Tuning a nanobody against a bacterial peptidyl-prolyl cis-trans isomerase

Target isomerase sequence: MKTVKQGDTIRVHYTGRLEDGTVFDSSENRPPLEFTVGEGEVISGLERGVVGMNIGETKIITIPPELGYGHYMKERIFEMDRKKMPGNFNIDVGLRLQMYRADGMPVMVTVIGISENTLTMDANHPLAGKTLIFETKLVEIV

Starting nanobody sequence: DVQLQESGGGLVQAGGSLRLSCAASGSFFRLYDMGWWRQAPGKEREFVARIKRSGDVDLADSVKGRFTISIDSAENTLALQMNRLKPEDTAVYYCFAVRRRKYWGQGTQVTVSS

Predicted complex (target, then binder):
């Protein structure tokens, strides 16, 4: 019986959920996701979680933040004047745009709040601090 | 497969602005590095800007401060806001996605007149 090991190229179907049940990603109605285990093509928690799976097996893989998108850092939240928005963006909660840190390095930020004169911005990855729950079905070891 | 469709190109005077959009079908932006390359006549394709699936972002030095890359709240459209355009920004702009292989859009022409 063939099981997934490091270096295998595999095809999986998955549904990724947050702890509150919100789906953040899914292969539903799409071809299976193909990746090679150990090459960093997917988050490390998923890579580790698929090792040992048999073809046809469905496994619930629970991924803590350190094996997903990292810890959430409150100091990465900041407010800005709405008038300082660059360009012609449709500003709504969830917009991700590139801005610059004080040191000049580019960073992606997410709009998480909108008030009359200010925007609340979050420089964390959108999934930082989240426990991720992948319902994963191994379709094929290539 | 990932299918990519650019829009928003056109003719603009130097100093002007354009906003390019890229719609991806069958794509999960969170699983791909997504971005923009451009190709001027007689030159090789050159990198413009990229959002990595890690959340990191890179821009070519030639466009820093002038171009801004973004993803809409529905996470199905990549955009490039191009400000203070120069004639040397004239090129066909390509949306790209990469995870295992590179996927390219068909390109959208940007022409900046002096």

Numbering runs sequentially along each chain, without an antibody scheme. Every binding verdict comes from evaluating a predicted interface, so structures and outcomes are computed, not measured.

The site has three parts. The nanobody's framework residues I69 and I71 pair backbone to backbone with target strand residues Q98 and R96, while I51, V57 and L59 of CDR2 cover target Q98 and P106 to M108. In CDR1, F28, R30 and L31 rest on target R30, L127 and Y14, respectively. In CDR3, R99 and R100 meet the target's acidic E34 and E41. Each mutant is made from, and compared with, the current lead, initially the starting sequence.

1. F29L, M34I and G55S together are predicted to impair binding, so the starting design stays. Binder S55 gains a hydrogen bond to target R96, but binder R30 loses its packing on target L127. Positions 29 and 34 have no stable target contact before or after. Residue 34 usually faces a nanobody's core, so an indirect effect on CDR1 is possible.

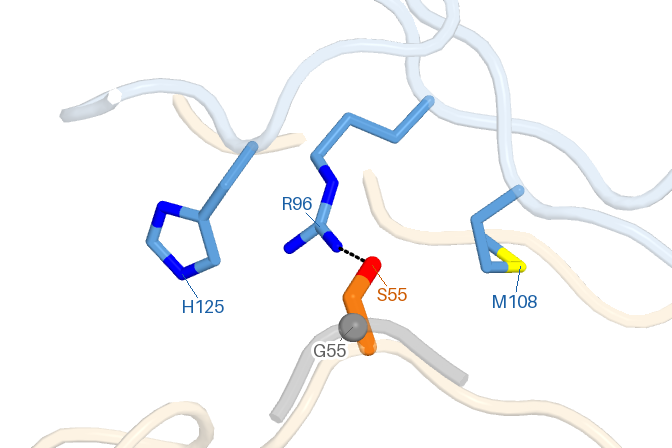
G55S beside target R96, M108 and H125, with old side chains gray, new ones orange and target residues blue in the close-ups. Throughout, dashed lines are the polar contacts of just the one model drawn; the description keeps to bonds found in a majority of the models.

2. G26R with L59N is predicted to improve binding, and this mutant becomes the current lead. Binder R26 hydrogen-bonds to the backbone of target F24, whereas glycine only grazes target R30. Position 59 trades packing on target Q98 and P106 for hydrogen bonds to Q98 and Y100, and binder S27 gains one to target R30. These polar contacts may explain the gain, though neither swap is tested alone.

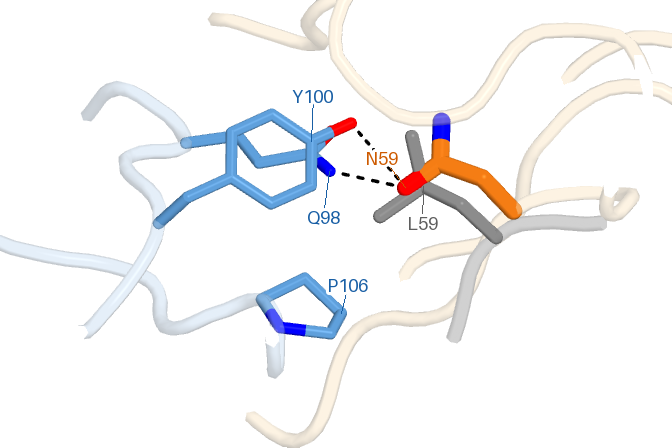
L59N with target Q98, Y100 and P106.

3. S54T, V57I and N59K are predicted to impair binding severely and are dropped. The mutant cannot be placed reliably on the target, so its contacts are unknown. In the current lead, V57 nestles among target Q98, P106, V107 and M108, where even one more methyl group might crowd. Lysine may also fail to reproduce the hydrogen bonds of binder N59.

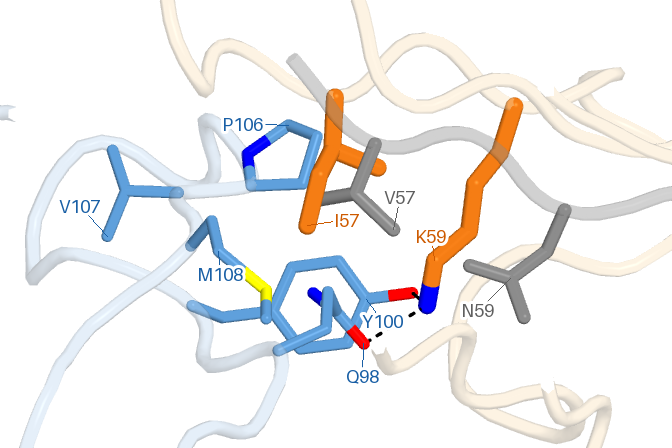
V57I and N59K near target Q98, Y100, P106 and M108.

4. With L31E, S54A and D58F, the prediction is greatly impaired binding, and the current lead stands. No dependable binding geometry emerges. Binder S54 and D58 make only glancing contacts beforehand, but L31 lies against target L33. Putting a carboxylate against that hydrophobic side chain is a plausible cost.

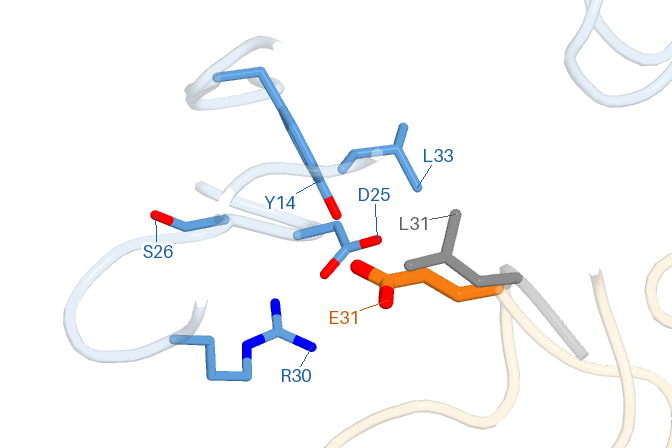
L31E overlaid on the earlier design's pose, near target Y14, R30 and L33.

5. The swaps F29Y, R53N and R99S are predicted to impair binding sharply and are not kept. The modelled complex is too uncertain to read. Of the three original residues, only R99 is firmly engaged, with a salt bridge to target E41 and a hydrogen bond to the E34 backbone. Serine lacks its charge and reach, which may contribute.

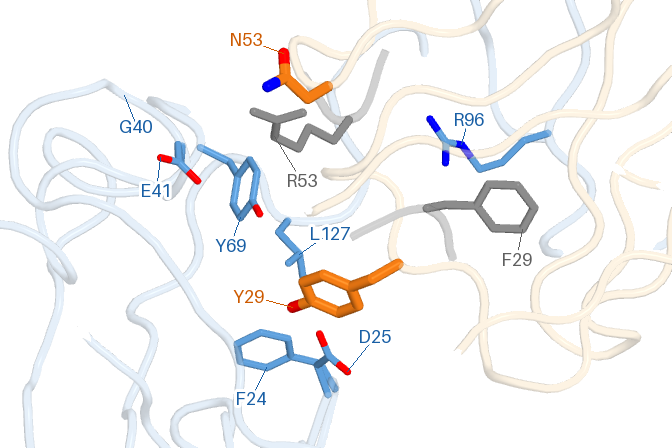
R53N and F29Y overlaid on the earlier design's pose, near target F24, E41 and Y69.

6. Combining I51T, S54E and V57R is predicted to impair binding greatly, leaving the current lead in place. The mutant has no trustworthy placement. Binder I51 and V57 both lie against target M108 beforehand, so a polar threonine and a long, charged arginine probably suit this patch poorly.

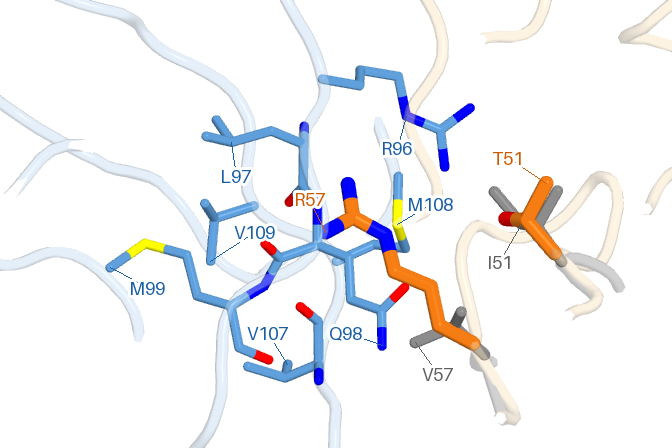
V57R and I51T overlaid on the earlier design's pose, near target Q98, V107 and M108.

7. R26G, M34V and R53N are predicted to impair binding and are set aside. Hydrogen bonds disappear from binder position 26 to target F24 and from binder R99 to target E34. Position 53 stays marginal and position 34 stays off the interface. With new contacts also appearing, such as binder F29 on target R30, no single cause stands out.

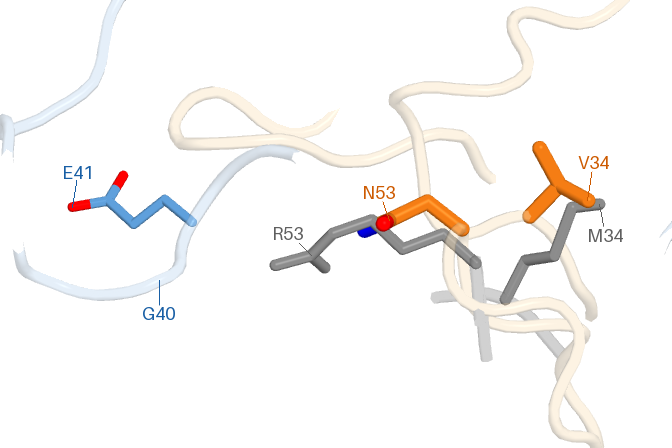
R53N and M34V with target G40 and E41.

8. For F29L, R30Y and N59L, the prediction is improved binding, and all three enter the current lead. Binder R30 lies on target D25 and L127; Y30 instead covers F24, H125 and L127 and adds a backbone hydrogen bond with target Y69. An aromatic ring plausibly suits these ring-bearing and nonpolar neighbours. Binder L59 gives up asparagine's hydrogen bonds to pack again on target Q98 and P106, while L29 makes no lasting contact.

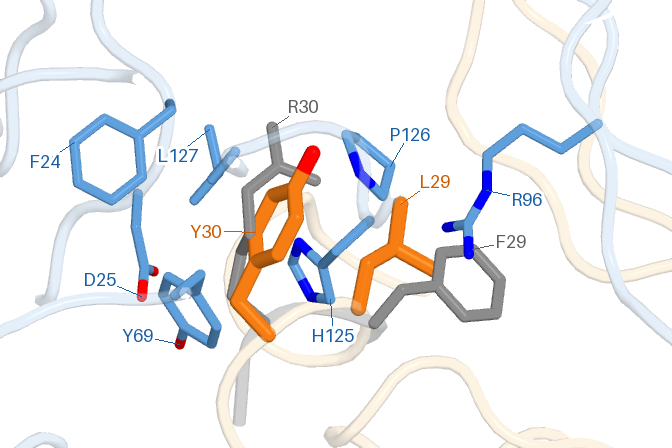
R30Y and F29L among target F24, Y69, H125 and L127.

9. L31G, S54G and R100K are predicted to impair binding severely, so the current lead is unchanged. No reliable complex results. Glycine removes the side chain that binder L31 presses against target Y14 and L33. Lysine keeps the charge of binder R100, but may bridge target E34 and E41 less well than arginine's broad guanidinium group.

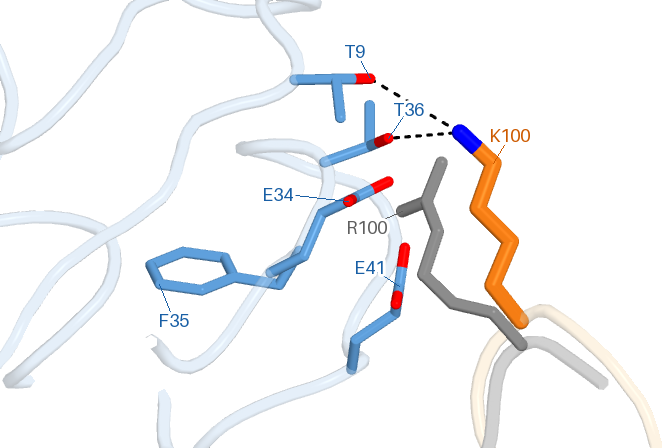
R100K beside target E34, T36 and E41.

10. Y30I paired with V57F is predicted to impair binding greatly and is discarded. The mutant's position on the target is unresolved. Isoleucine may cover target F24, H125 and L127 less well than a flat ring, while phenylalanine may overfill valine's place beside target Q98 and M108.

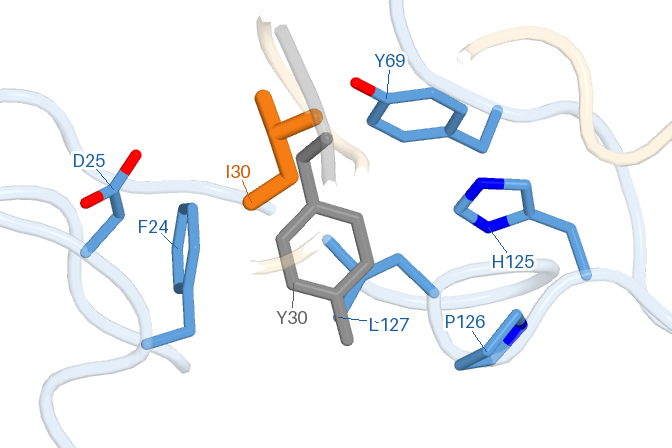
Y30I near target F24, H125 and L127.

11. With R53Y and R100D, binding is predicted to be strongly impaired, and neither swap is retained. Binder Y53 keeps the backbone hydrogen bond to target H125 and adds contacts with G40 and V42. Binder D100, however, loses the salt bridges to target E34 and E41 and merely brushes P32. Reversing the charge beside two glutamates is the likelier cause.

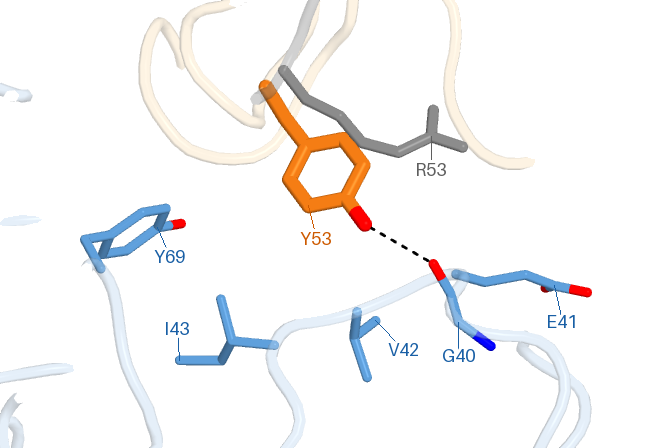
R53Y with target G40, E41 and V42.

12. R26G, Y30F and G55N are predicted to improve binding, making this mutant the current lead. Binder F30 keeps tyrosine's packing partners and adds target P126, while its backbone hydrogen bond is with target D25 instead of Y69. Binder N55 hydrogen-bonds to target R96 and settles against M108 and H125, which glycine hardly reaches. Binder R100 also gains hydrogen bonds to target E34 and T36. Together these appear to outweigh losing the contact between binder R26 and target F24.

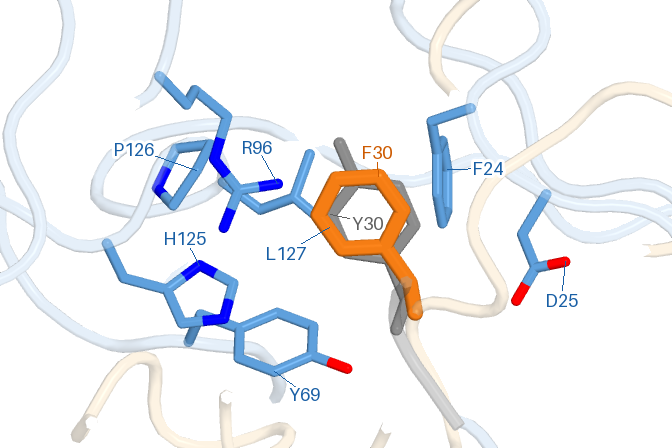
Y30F among target F24, D25, H125, P126 and L127.

13. L29M plus R100G is predicted to impair binding sharply, and the current lead holds. Binder G100 gives up both salt bridges to target E34 and E41, along with the hydrogen bonds to E34 and T36. Binder M29 also loses the packing that L29 now makes on target R30, but the missing arginine probably matters more.

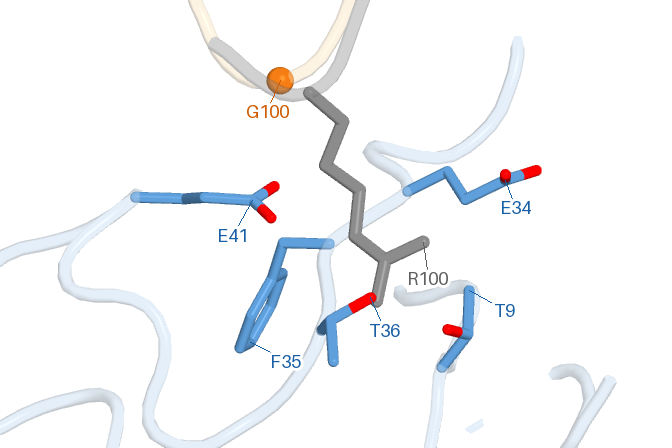
R100G beside target E34, T36 and E41.

14. The pair V57T and R99H is predicted to impair binding and is not carried forward. Although similar to valine in shape, the more polar T57 keeps only its packing on target M108, losing Q98, P106 and V107. Binder H99 still contacts target L33, E34 and E41, but without the salt bridge. Either loss could account for the result.

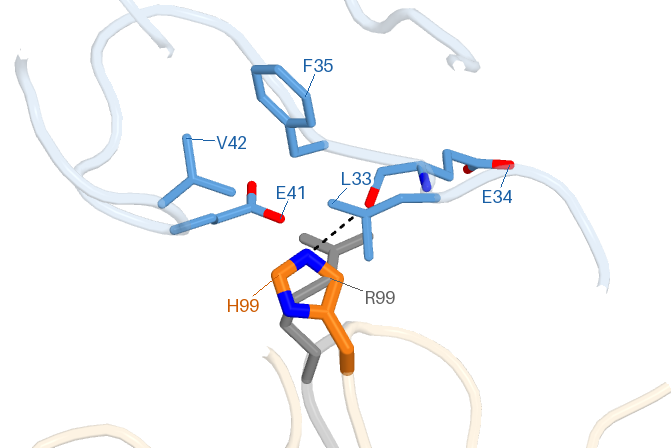
R99H near target L33, E34 and E41.

15. L29Y, F30W and R100I are predicted to impair binding greatly and are dropped. Binder W30 keeps phenylalanine's packing partners and extends to target R96, while Y29 leaves target R30. Binder I100 touches target E41 but cannot form arginine's salt bridges. That loss probably dominates, so the effect of tryptophan itself remains open.

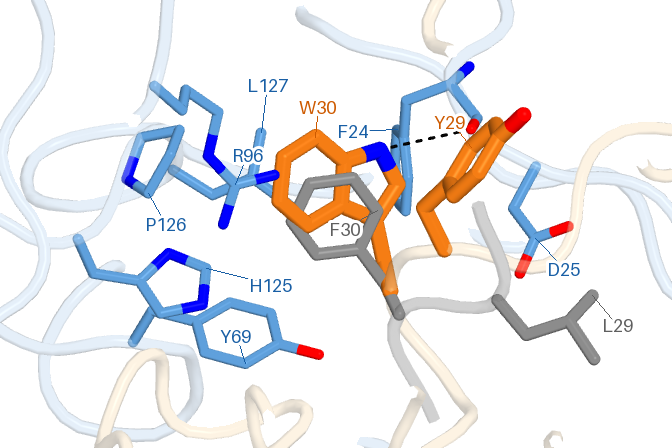
F30W and L29Y with target F24, R96, H125 and L127.

16. For I51D, N55T and R100N, severely impaired binding is predicted, and the current lead remains. The mutant finds no convincing orientation. Each swap threatens an existing contact: aspartate puts charge against target M108, threonine may not reach target R96, and asparagine offers no positive charge to target E34 and E41.

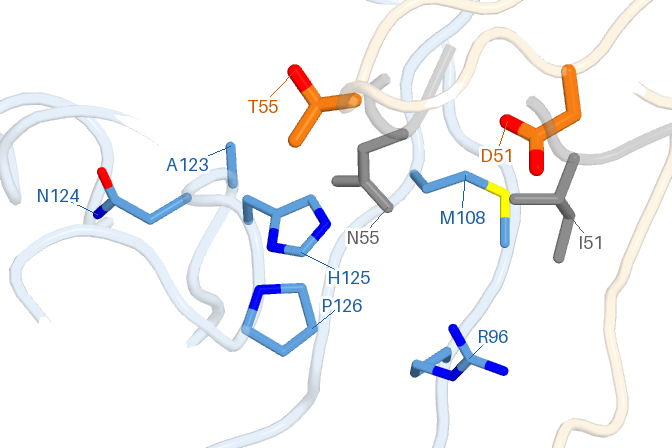
N55T and I51D near target R96, M108 and H125.

17. Together, I51W, V57N and R101P are predicted to impair binding strongly, and none is kept. The new contacts cannot be assigned with confidence. Bulky tryptophan and polar asparagine may disrupt the packing around target M108. Binder R101 has no persistent target contact, but proline could distort CDR3 next to R100.

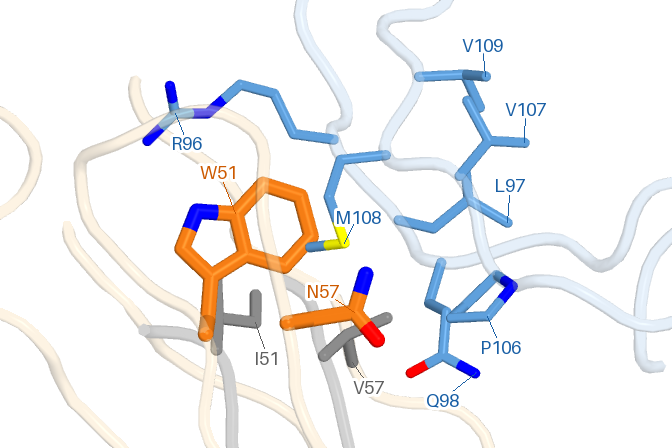
V57N and I51W beside target Q98, P106 and M108.

18. F30L, Y32R and N55G are predicted to impair binding severely and are discarded. The model gives no dependable arrangement of the two chains. The swaps remove the ring lying on target F24 and H125 to L127, introduce charge beside target L33, and delete the side chain that bonds to target R96. Their separate costs cannot be told apart.

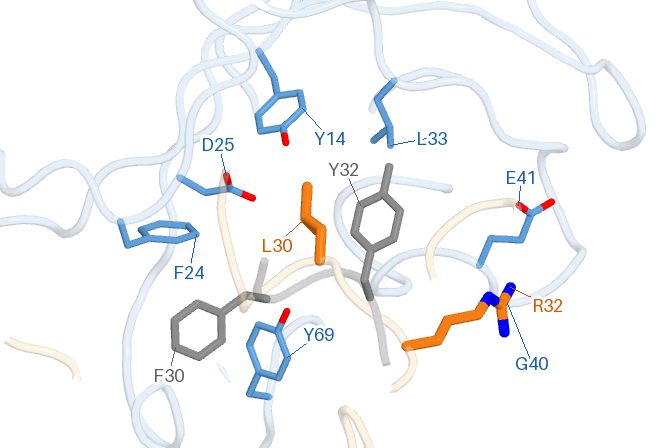
F30L and Y32R with target F24, D25 and L33.

The best design overall is mutant 12: DVQLQESGGGLVQAGGSLRLSCAASGSFLFLYDMGWWRQAPGKEREFVARIKRSNDVDLADSVKGRFTISIDSAENTLALQMNRLKPEDTAVYYCFAVRRRKYWGQGTQVTVSS

It differs from the start by F29L, R30F and G55N, since positions 26 and 59 have reverted. This combination is predicted to improve binding greatly over the start, and its interface is modelled with confidence.

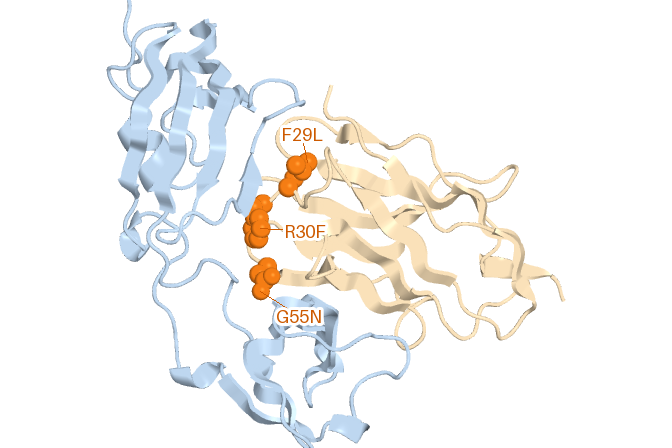
The final complex, with the target pale blue, the binder pale orange and side chains that differ from the start as orange spheres.

Because every mutant carries several swaps, preferences at single positions are inferences. In CDR3, the predictions favor arginine at binder positions 99 and 100, facing target E34 and E41. Every mutant that replaces R100, even with lysine, fares far worse. In CDR1, they favor phenylalanine or tyrosine at position 30, against target F24, H125 and L127, and leucine at 31, against target Y14 and L33.

In CDR2, the predictions favor aliphatic I51 and V57 on target M108, with N55 reaching target R96, M108 and H125. Leucine and asparagine at binder position 59 both occur in improved designs. The backbone pairing of binder I69 and I71 with target Q98 and R96 is present in both the starting and final designs and looks worth preserving.

The predictions argue against acidic or uncharged residues at binder position 100, aliphatic residues at 30, glutamate or glycine at 31, and added bulk or polarity at 51 and 57. Swaps at binder M34 and S54 also appear only in mutants predicted to bind less well, although direct contacts do not explain why.